The surface this nanobody covers is a mostly helical patch of a phasin domain-containing protein from Phyllobacterium, where hydrophobic side chains lie among polar and charged ones. All structures and binding outcomes described here are computed predictions, not measurements.

Target sequence: MAIDWITTLQEQADFATQIAEDVNQTLDLPDLTPGQASRLYRTVEQGAQTFDRIIDEMEQHDLDVSLTAAAETIADVWTNLSVATANKVRVLQGLAPIEFPRSKDEA

Starting nanobody: QLQLVESGGGLVQAGGSMRLSCAASGFGLILEMGWHRQAPGKQRELVAKITLFSIDYDDSVKGRFTISRDNTKNTVYLQMNSLKVEDTAVYYCAAFSVLSPDGELYWGQGTQVTVSS

A model of the two together, with the target as the first chain:
Amino acid sequence: MAIDWITTLQEQADFATQIAEDVNQTLDLPDLTPGQASRLYRTVEQGAQTFDRIIDEMEQHDLDVSLTAAAETIADVWTNLSVATANKVRVLQGLAPIEFPRSKDEA
Amino acid sequence: QLQLVESGGGLVQAGGSMRLSCAASGFGLILEMGWHRQAPGKQRELVAKITLFSIDYDDSVKGRFTISRDNTKNTVYLQMNSLKVEDTAVYYCAAFSVLSPDGELYWGQGTQVTVSS
């Protein structure tokens, strides 16, 4: 392994995939409460923030095109989960879903 | 059906080591797993917990105990080194999932750890 970043990104991809499966199954539960959905949203946001910190560190040390592409794929997983969970909270609270992306990149 | 199955307790000499395991089944997304302990006549106290993103230890066990989680994230381990008589307690596995009521943990049956001098 040329650097630790290949292993790190593989572990992050596996983690994001597992979380996505669990989140999507949870979002489909018919009796999910707004409090439970809010908990799920906060969990997804924490995962996204954790991954963002890993990418920030990677960009300071070693940037390979293949690593960048892998990181973008993982970031998209977190973004899709953030959108889905945020809208579930809104719908359960009687609000309309909001259009996305609503990331800071658009503001 | 929701289950937390603890294993690994028993009798050990002071300064020794022991490993506890806890396997969860029937939970949805588990946000936190960990270990609490209760000595006779004392309140149950947190020992160590692992979330999806962090690990936290009670100050009394830092550097001696290590919590870890398997690849499925449904089994947690507590490696206990440099055990002291004061570590004697019933150790309970606890889990908190996205579906848990706010502020409530699901508890295992407990496993006795006895540290003799």

Numbering runs sequentially along each chain and follows no antibody scheme. Each mutant is built on and compared with the parent, the best design so far.

## Mutant 1

In the binder's CDR2, T51 makes no steady contact, while F53 rests on target F15, T43, Q46 and G47. In CDR3, F96 leans on target R39. What does T51E+F53I+F96L do?

Result: The mutant ranks far worse. It has no reliable docked position, so contacts cannot show which mutation is responsible.

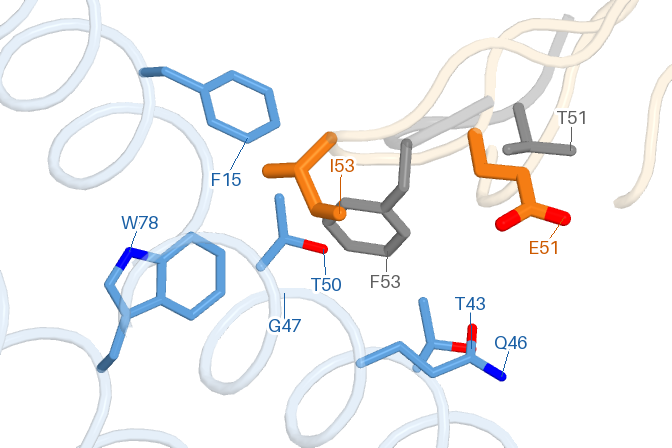
F53I and T51E near target F15, T43 and Q46, with old side chains gray, new ones orange and target residues blue. These views use one predicted model apiece and draw its polar contacts as dashes; a bond that most other predictions lack is treated as absent in the text.

## Mutant 2

Binder S97, in CDR3, only grazes target R39. What happens when the same CDR2 mutations come with a change there, as T51E+F53I+S97P?

Result: This one ranks better and becomes the parent. Binder I53 nestles against target F15, G47, T50, F51 and W78, while binder E51 makes only faint contact and P97 nothing steady. Binder L29, L31 and L52 gain target V23, L40 and T43 respectively, though binder V98 loses a backbone hydrogen bond to target R39. Closer hydrophobic seating may explain the gain, but no mutation is isolated.

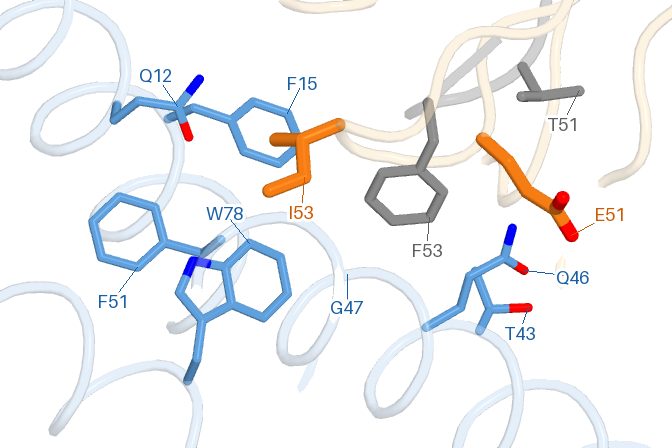
F53I and T51E beside target F15, Q46, F51 and W78.

## Mutant 3

Binder E51 brushes target T43 and Q46, binder I53 occupies the aromatic patch of target F15, F51 and W78, and binder F96 meets target R39. How does E51D+I53F+F96L fare?

Result: The predicted effect is negative. Binder F53 misses target T50 and F51, binder L96 has no steady partner, and the three leucines give up their recent gains. The ring may seat less well than isoleucine, though the other mutations could contribute.

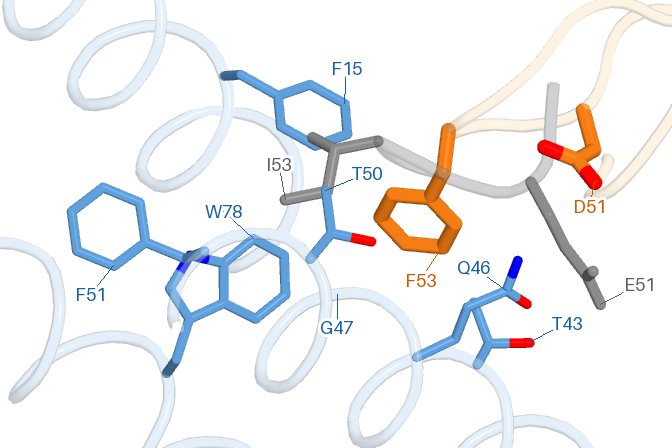
I53F and E51D with target F15, Q46, T50 and F51.

## Mutant 4

In CDR3, V98 sits against target T26, and binder G103 skims target R39. What follows from V98W+G103T?

Result: It ranks far worse, and no convincing complex emerges. Either larger side chain could crowd the loop.

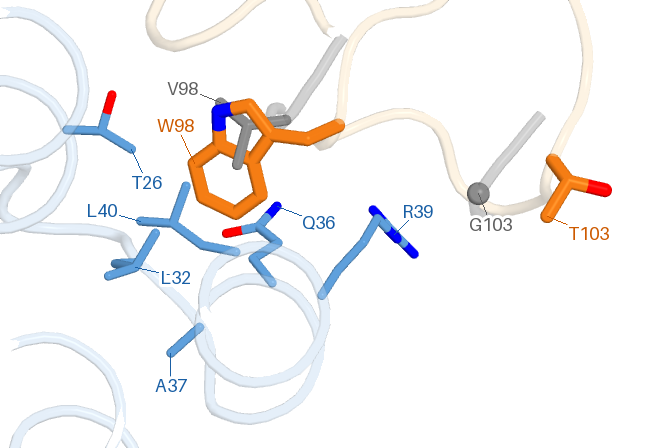
V98W and G103T near target T26, Q36, R39 and L40.

## Mutant 5

CDR1 residue L31 lies on target R39, L40 and T43. Binder F96 touches that same arginine, and the binder's S100 backbone hydrogen-bonds to it. What about L31E+F96M+S100K?

Result: The predicted effect is strongly negative, with no dependable pose. Burying glutamate in place of leucine, or bringing lysine near arginine, could each be costly.

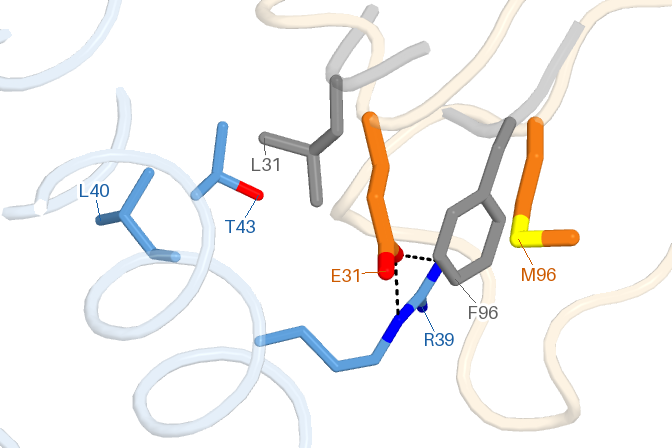
L31E and F96M beside target R39, L40 and T43.

## Mutant 6

Binder I53 contacts target F15, G47, T50, F51 and W78. What does I53Y, bringing a ring and a hydroxyl, do alone?

Result: Tyrosine ranks far worse. It hydrogen-bonds to target Q12 but misses target F51, and binder L29, L31 and L52 lose target V23, L40 and I19. The bulky ring probably unseats its neighbors, at a cost that added hydrogen bonding does not repay.

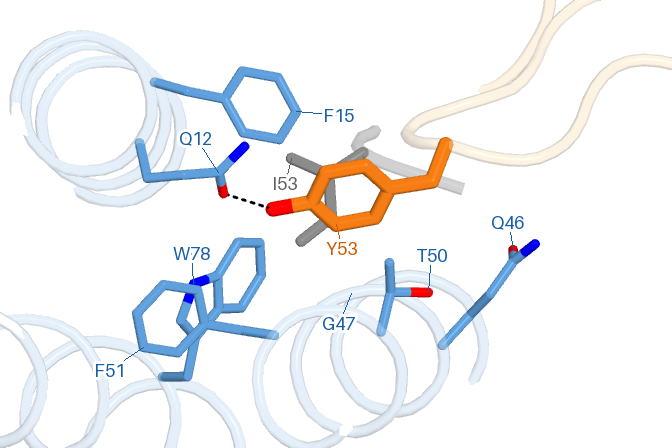
I53Y among target Q12, F15, F51 and W78.

## Mutant 7

Binder L31 covers target R39, L40 and T43, and binder S100 holds the arginine through its backbone. How does L31V+S100D compare?

Result: It ranks far worse and cannot be placed with confidence. Valine may be too short, or aspartate may disturb the loop despite its opposite charge to arginine.

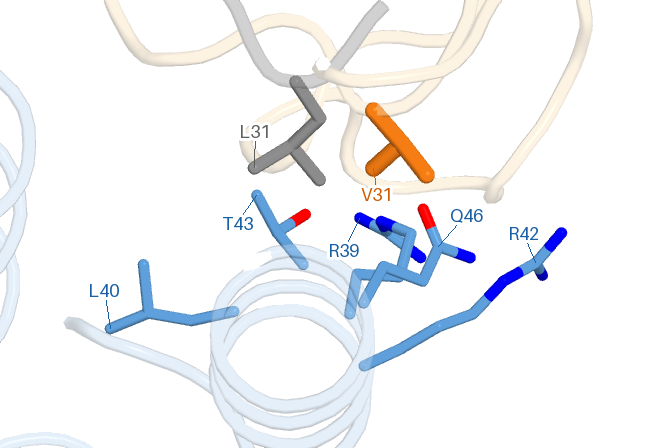
L31V next to target R39, L40 and T43.

## Mutant 8

Binder G103 makes only glancing contact with target R39. What is the effect of G103Y?

Result: The predicted effect is sharply negative, leaving no trustworthy pose. This CDR3 position may need glycine's small size or its unusual backbone freedom.

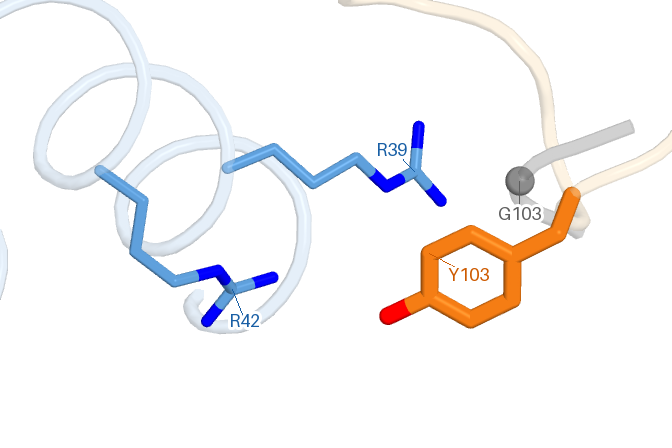
G103Y with target R39 and R42.

## Mutant 9

Binder I53 lies on the target's aromatic patch. Does I53L, which just moves a side-chain branch, matter?

Result: Leucine ranks worse, although it touches the same target residues. Neighboring binder S54 switches its hydrogen bond from target T50 to Q46, suggesting that branch position influences how CDR2 sits.

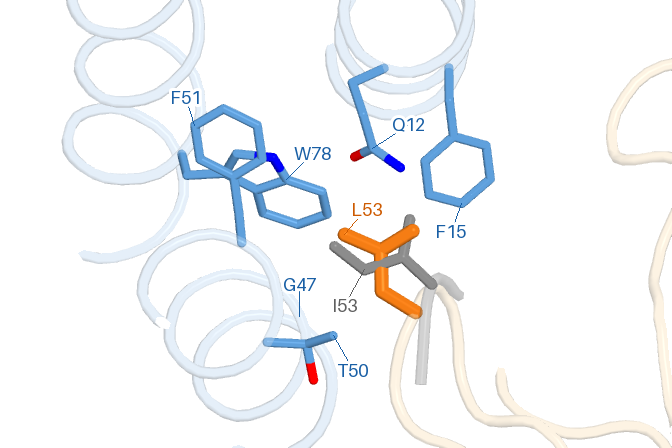
I53L against target F15, T50, F51 and W78.

## Mutant 10

In CDR3, V98 touches target T26, while binder P101 is just within reach of target R39. Where does V98I+P101D land?

Result: The pair ranks far worse, with no clear docking. Losing proline's rigidity may loosen the loop, or isoleucine may not fit.

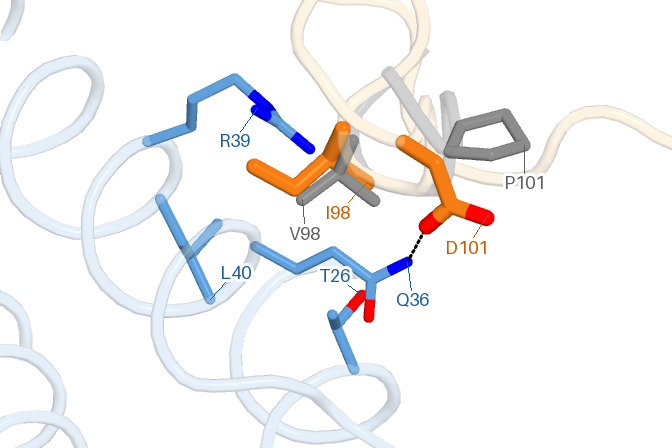
V98I and P101D near target T26, Q36 and R39.

## Mutant 11

The binder's L29, in CDR1, rests on target D22 and V23, and its P101 grazes target R39. What comes of L29H+P101A?

Result: The predicted effect is strongly negative, and the binder's placement is uncertain. Histidine may be too polar for this spot, while alanine could relax CDR3.

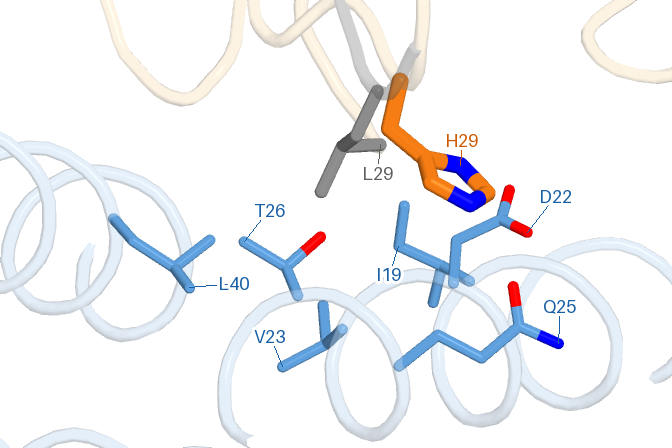
L29H, laid onto the parent's pose, near target D22, V23 and L40.

## Mutant 12

In CDR2, L52 contacts target F15, I19, T43, V44 and W78. Binder S54 touches target Q46 and hydrogen-bonds to target T50. What does L52N+S54T change?

Result: The mutant ranks worse, and its pose shifts. Binder N52 hydrogen-bonds to target Q49, T50 and the Q46 backbone, while binder T54 lacks a steady contact. Binder E51 gains a salt bridge to target R42, but binder L31 and I53 lose some packing. The new polar links seem a poor trade for leucine's hydrophobic fit.

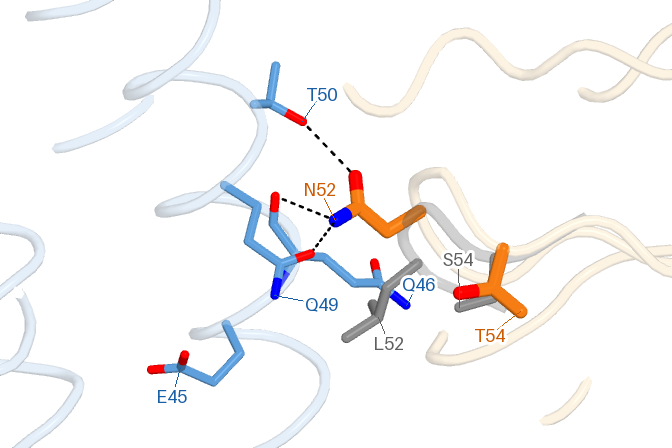
L52N and S54T near target Q46, Q49 and T50, with the parent laid onto the new pose.

## Mutant 13

Binder L52 lies among target residues including I19, V44 and W78, and binder G103 skims target R39. How does L52N+G103Q do?

Result: It ranks far worse, without a credible pose. Lost hydrophobic packing and lost glycine flexibility may both contribute.

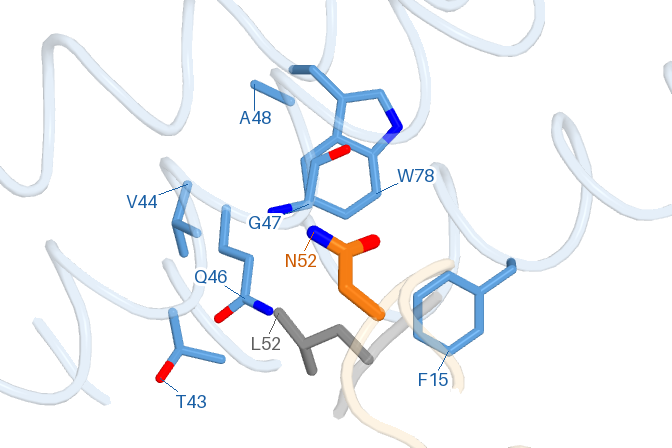
L52N, laid onto the parent's pose, beside target F15, V44 and W78.

## Mutant 14

Binder I53 meets the aromatic patch, and binder F96 meets target R39. What does I53F+F96L do with binder E51 retained?

Result: The predicted effect is heavily negative. Binder F53 misses target F51, binder L96 makes no lasting contact, and binder L29, L31 and L52 lose the same partners as with I53Y. That resemblance points to the ring, without proving it responsible.

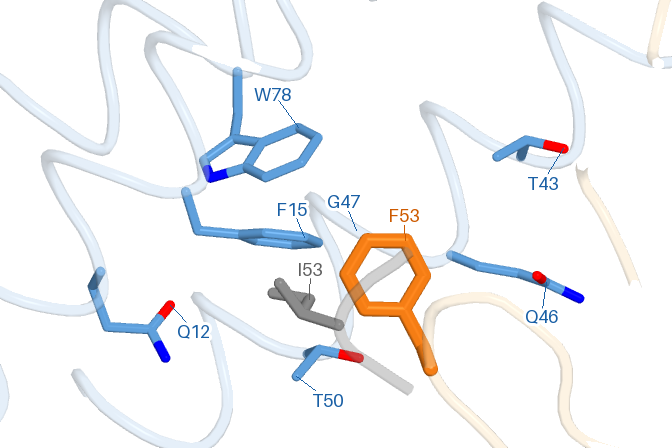
I53F among target F15, Q46, T50 and W78.

## Mutant 15

Binder S54 hydrogen-bonds to target T50. The binder's S100 backbone does likewise with target R39, which binder G103 brushes. What of S54T+S100L+G103P?

Result: This combination ranks far worse and yields no reliable complex. Proline in place of glycine could distort CDR3, but the three effects cannot be separated here.

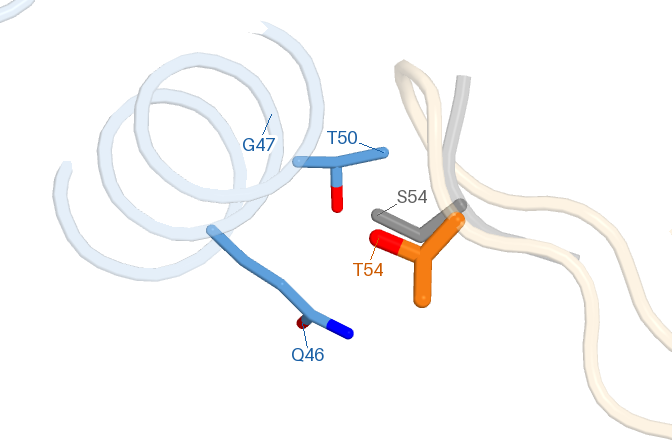
S54T, laid onto the parent's pose, with target Q46, G47 and T50.

## Mutant 16

Binder S54 lies against target Q46 while hydrogen-bonding to target T50. What does S54T do by itself?

Result: Threonine ranks better and is carried forward. The contacts are unchanged, so they do not explain the gain, though the added methyl may steady the hydroxyl. The earlier mutants containing S54T probably suffered from its companions.

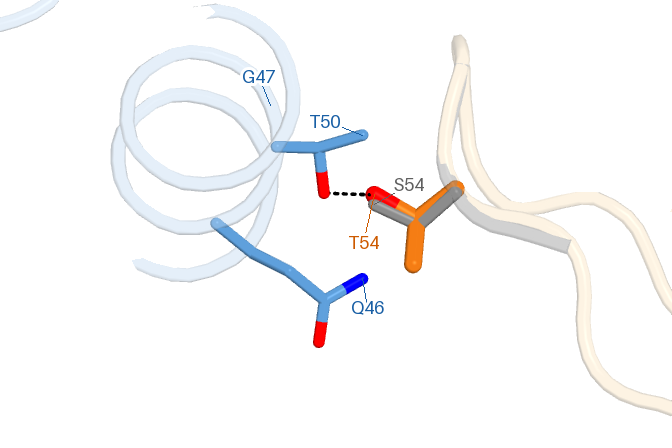
S54T beside target Q46, G47 and T50.

## Mutant 17

Binder L29 touches target D22 and V23, and binder F96 leans on target R39. How does L29F+F96L turn out?

Result: The predicted effect is positive, making this the new parent. Binder F29 keeps both partners and also reaches target L40, while binder L96 only grazes target R39 and binder L52 loses target F15. The ring's longer hydrophobic reach is a plausible cause, though neither mutation is tested alone.

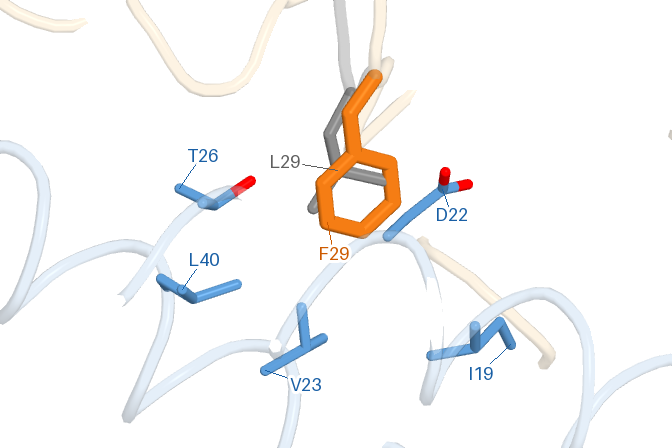
L29F near target D22, V23 and L40.

## Mutant 18

Binder L31 now rests on target R39 and L40, with binder L96 and G103 lightly touching the arginine. What does L31Y+L96M+G103S bring?

Result: It ranks far worse, with no well-defined pose. Tyrosine may crowd the interface, or replacing glycine may again upset CDR3.

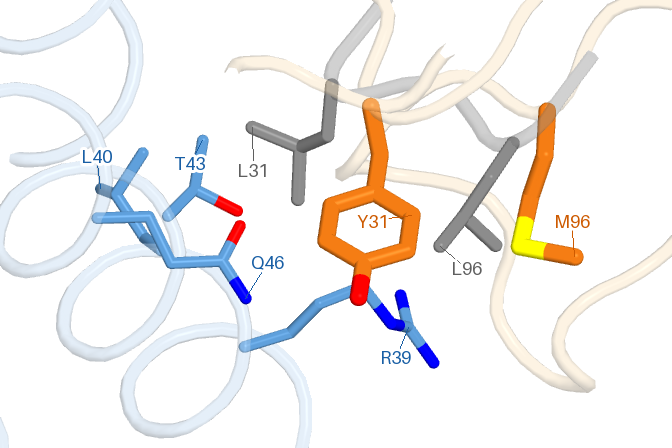
L31Y and L96M with target R39, L40 and T43.

## The final design and what the target wants

Mutant 17 is the best overall and ranks far better than the start, with a confidently predicted interface. It carries L29F+T51E+F53I+S54T+F96L+S97P.

Final sequence: QLQLVESGGGLVQAGGSMRLSCAASGFGFILEMGWHRQAPGKQRELVAKIELITIDYDDSVKGRFTISRDNTKNTVYLQMNSLKVEDTAVYYCAALPVLSPDGELYWGQGTQVTVSS

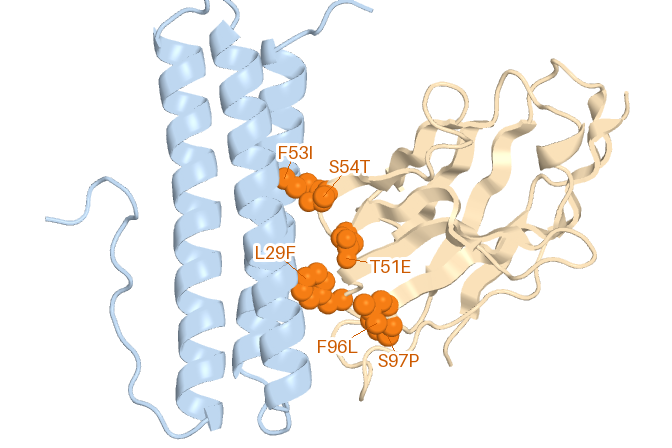
The whole final complex, with the target pale blue, the binder pale orange and side chains that differ from the start as orange spheres.

The predictions favor well-fitted hydrophobic side chains in CDR1 and CDR2. Binder F29 spans target D22, V23 and L40, binder L31 covers target R39 and L40, and binder L52 lies on target I19, T43, V44 and W78. At binder position 53, isoleucine suits the aromatic patch better than leucine, tyrosine or, apparently, phenylalanine. Next door, threonine is preferred to serine as the hydrogen-bond partner of target T50.

In CDR3, the favored design keeps V98 against target T26 and L40, and binder L99 against target L29. The backbones of binder L99 and S100 hydrogen-bond to target Q36 and R39 respectively.

The predictions argue against rings at binder position 53 and against replacing binder G103, slight as its contact is. They also discourage polar residues at binder positions 29, 31 and 52, and changes to binder V98, S100 or P101, although that evidence comes only from combined mutations.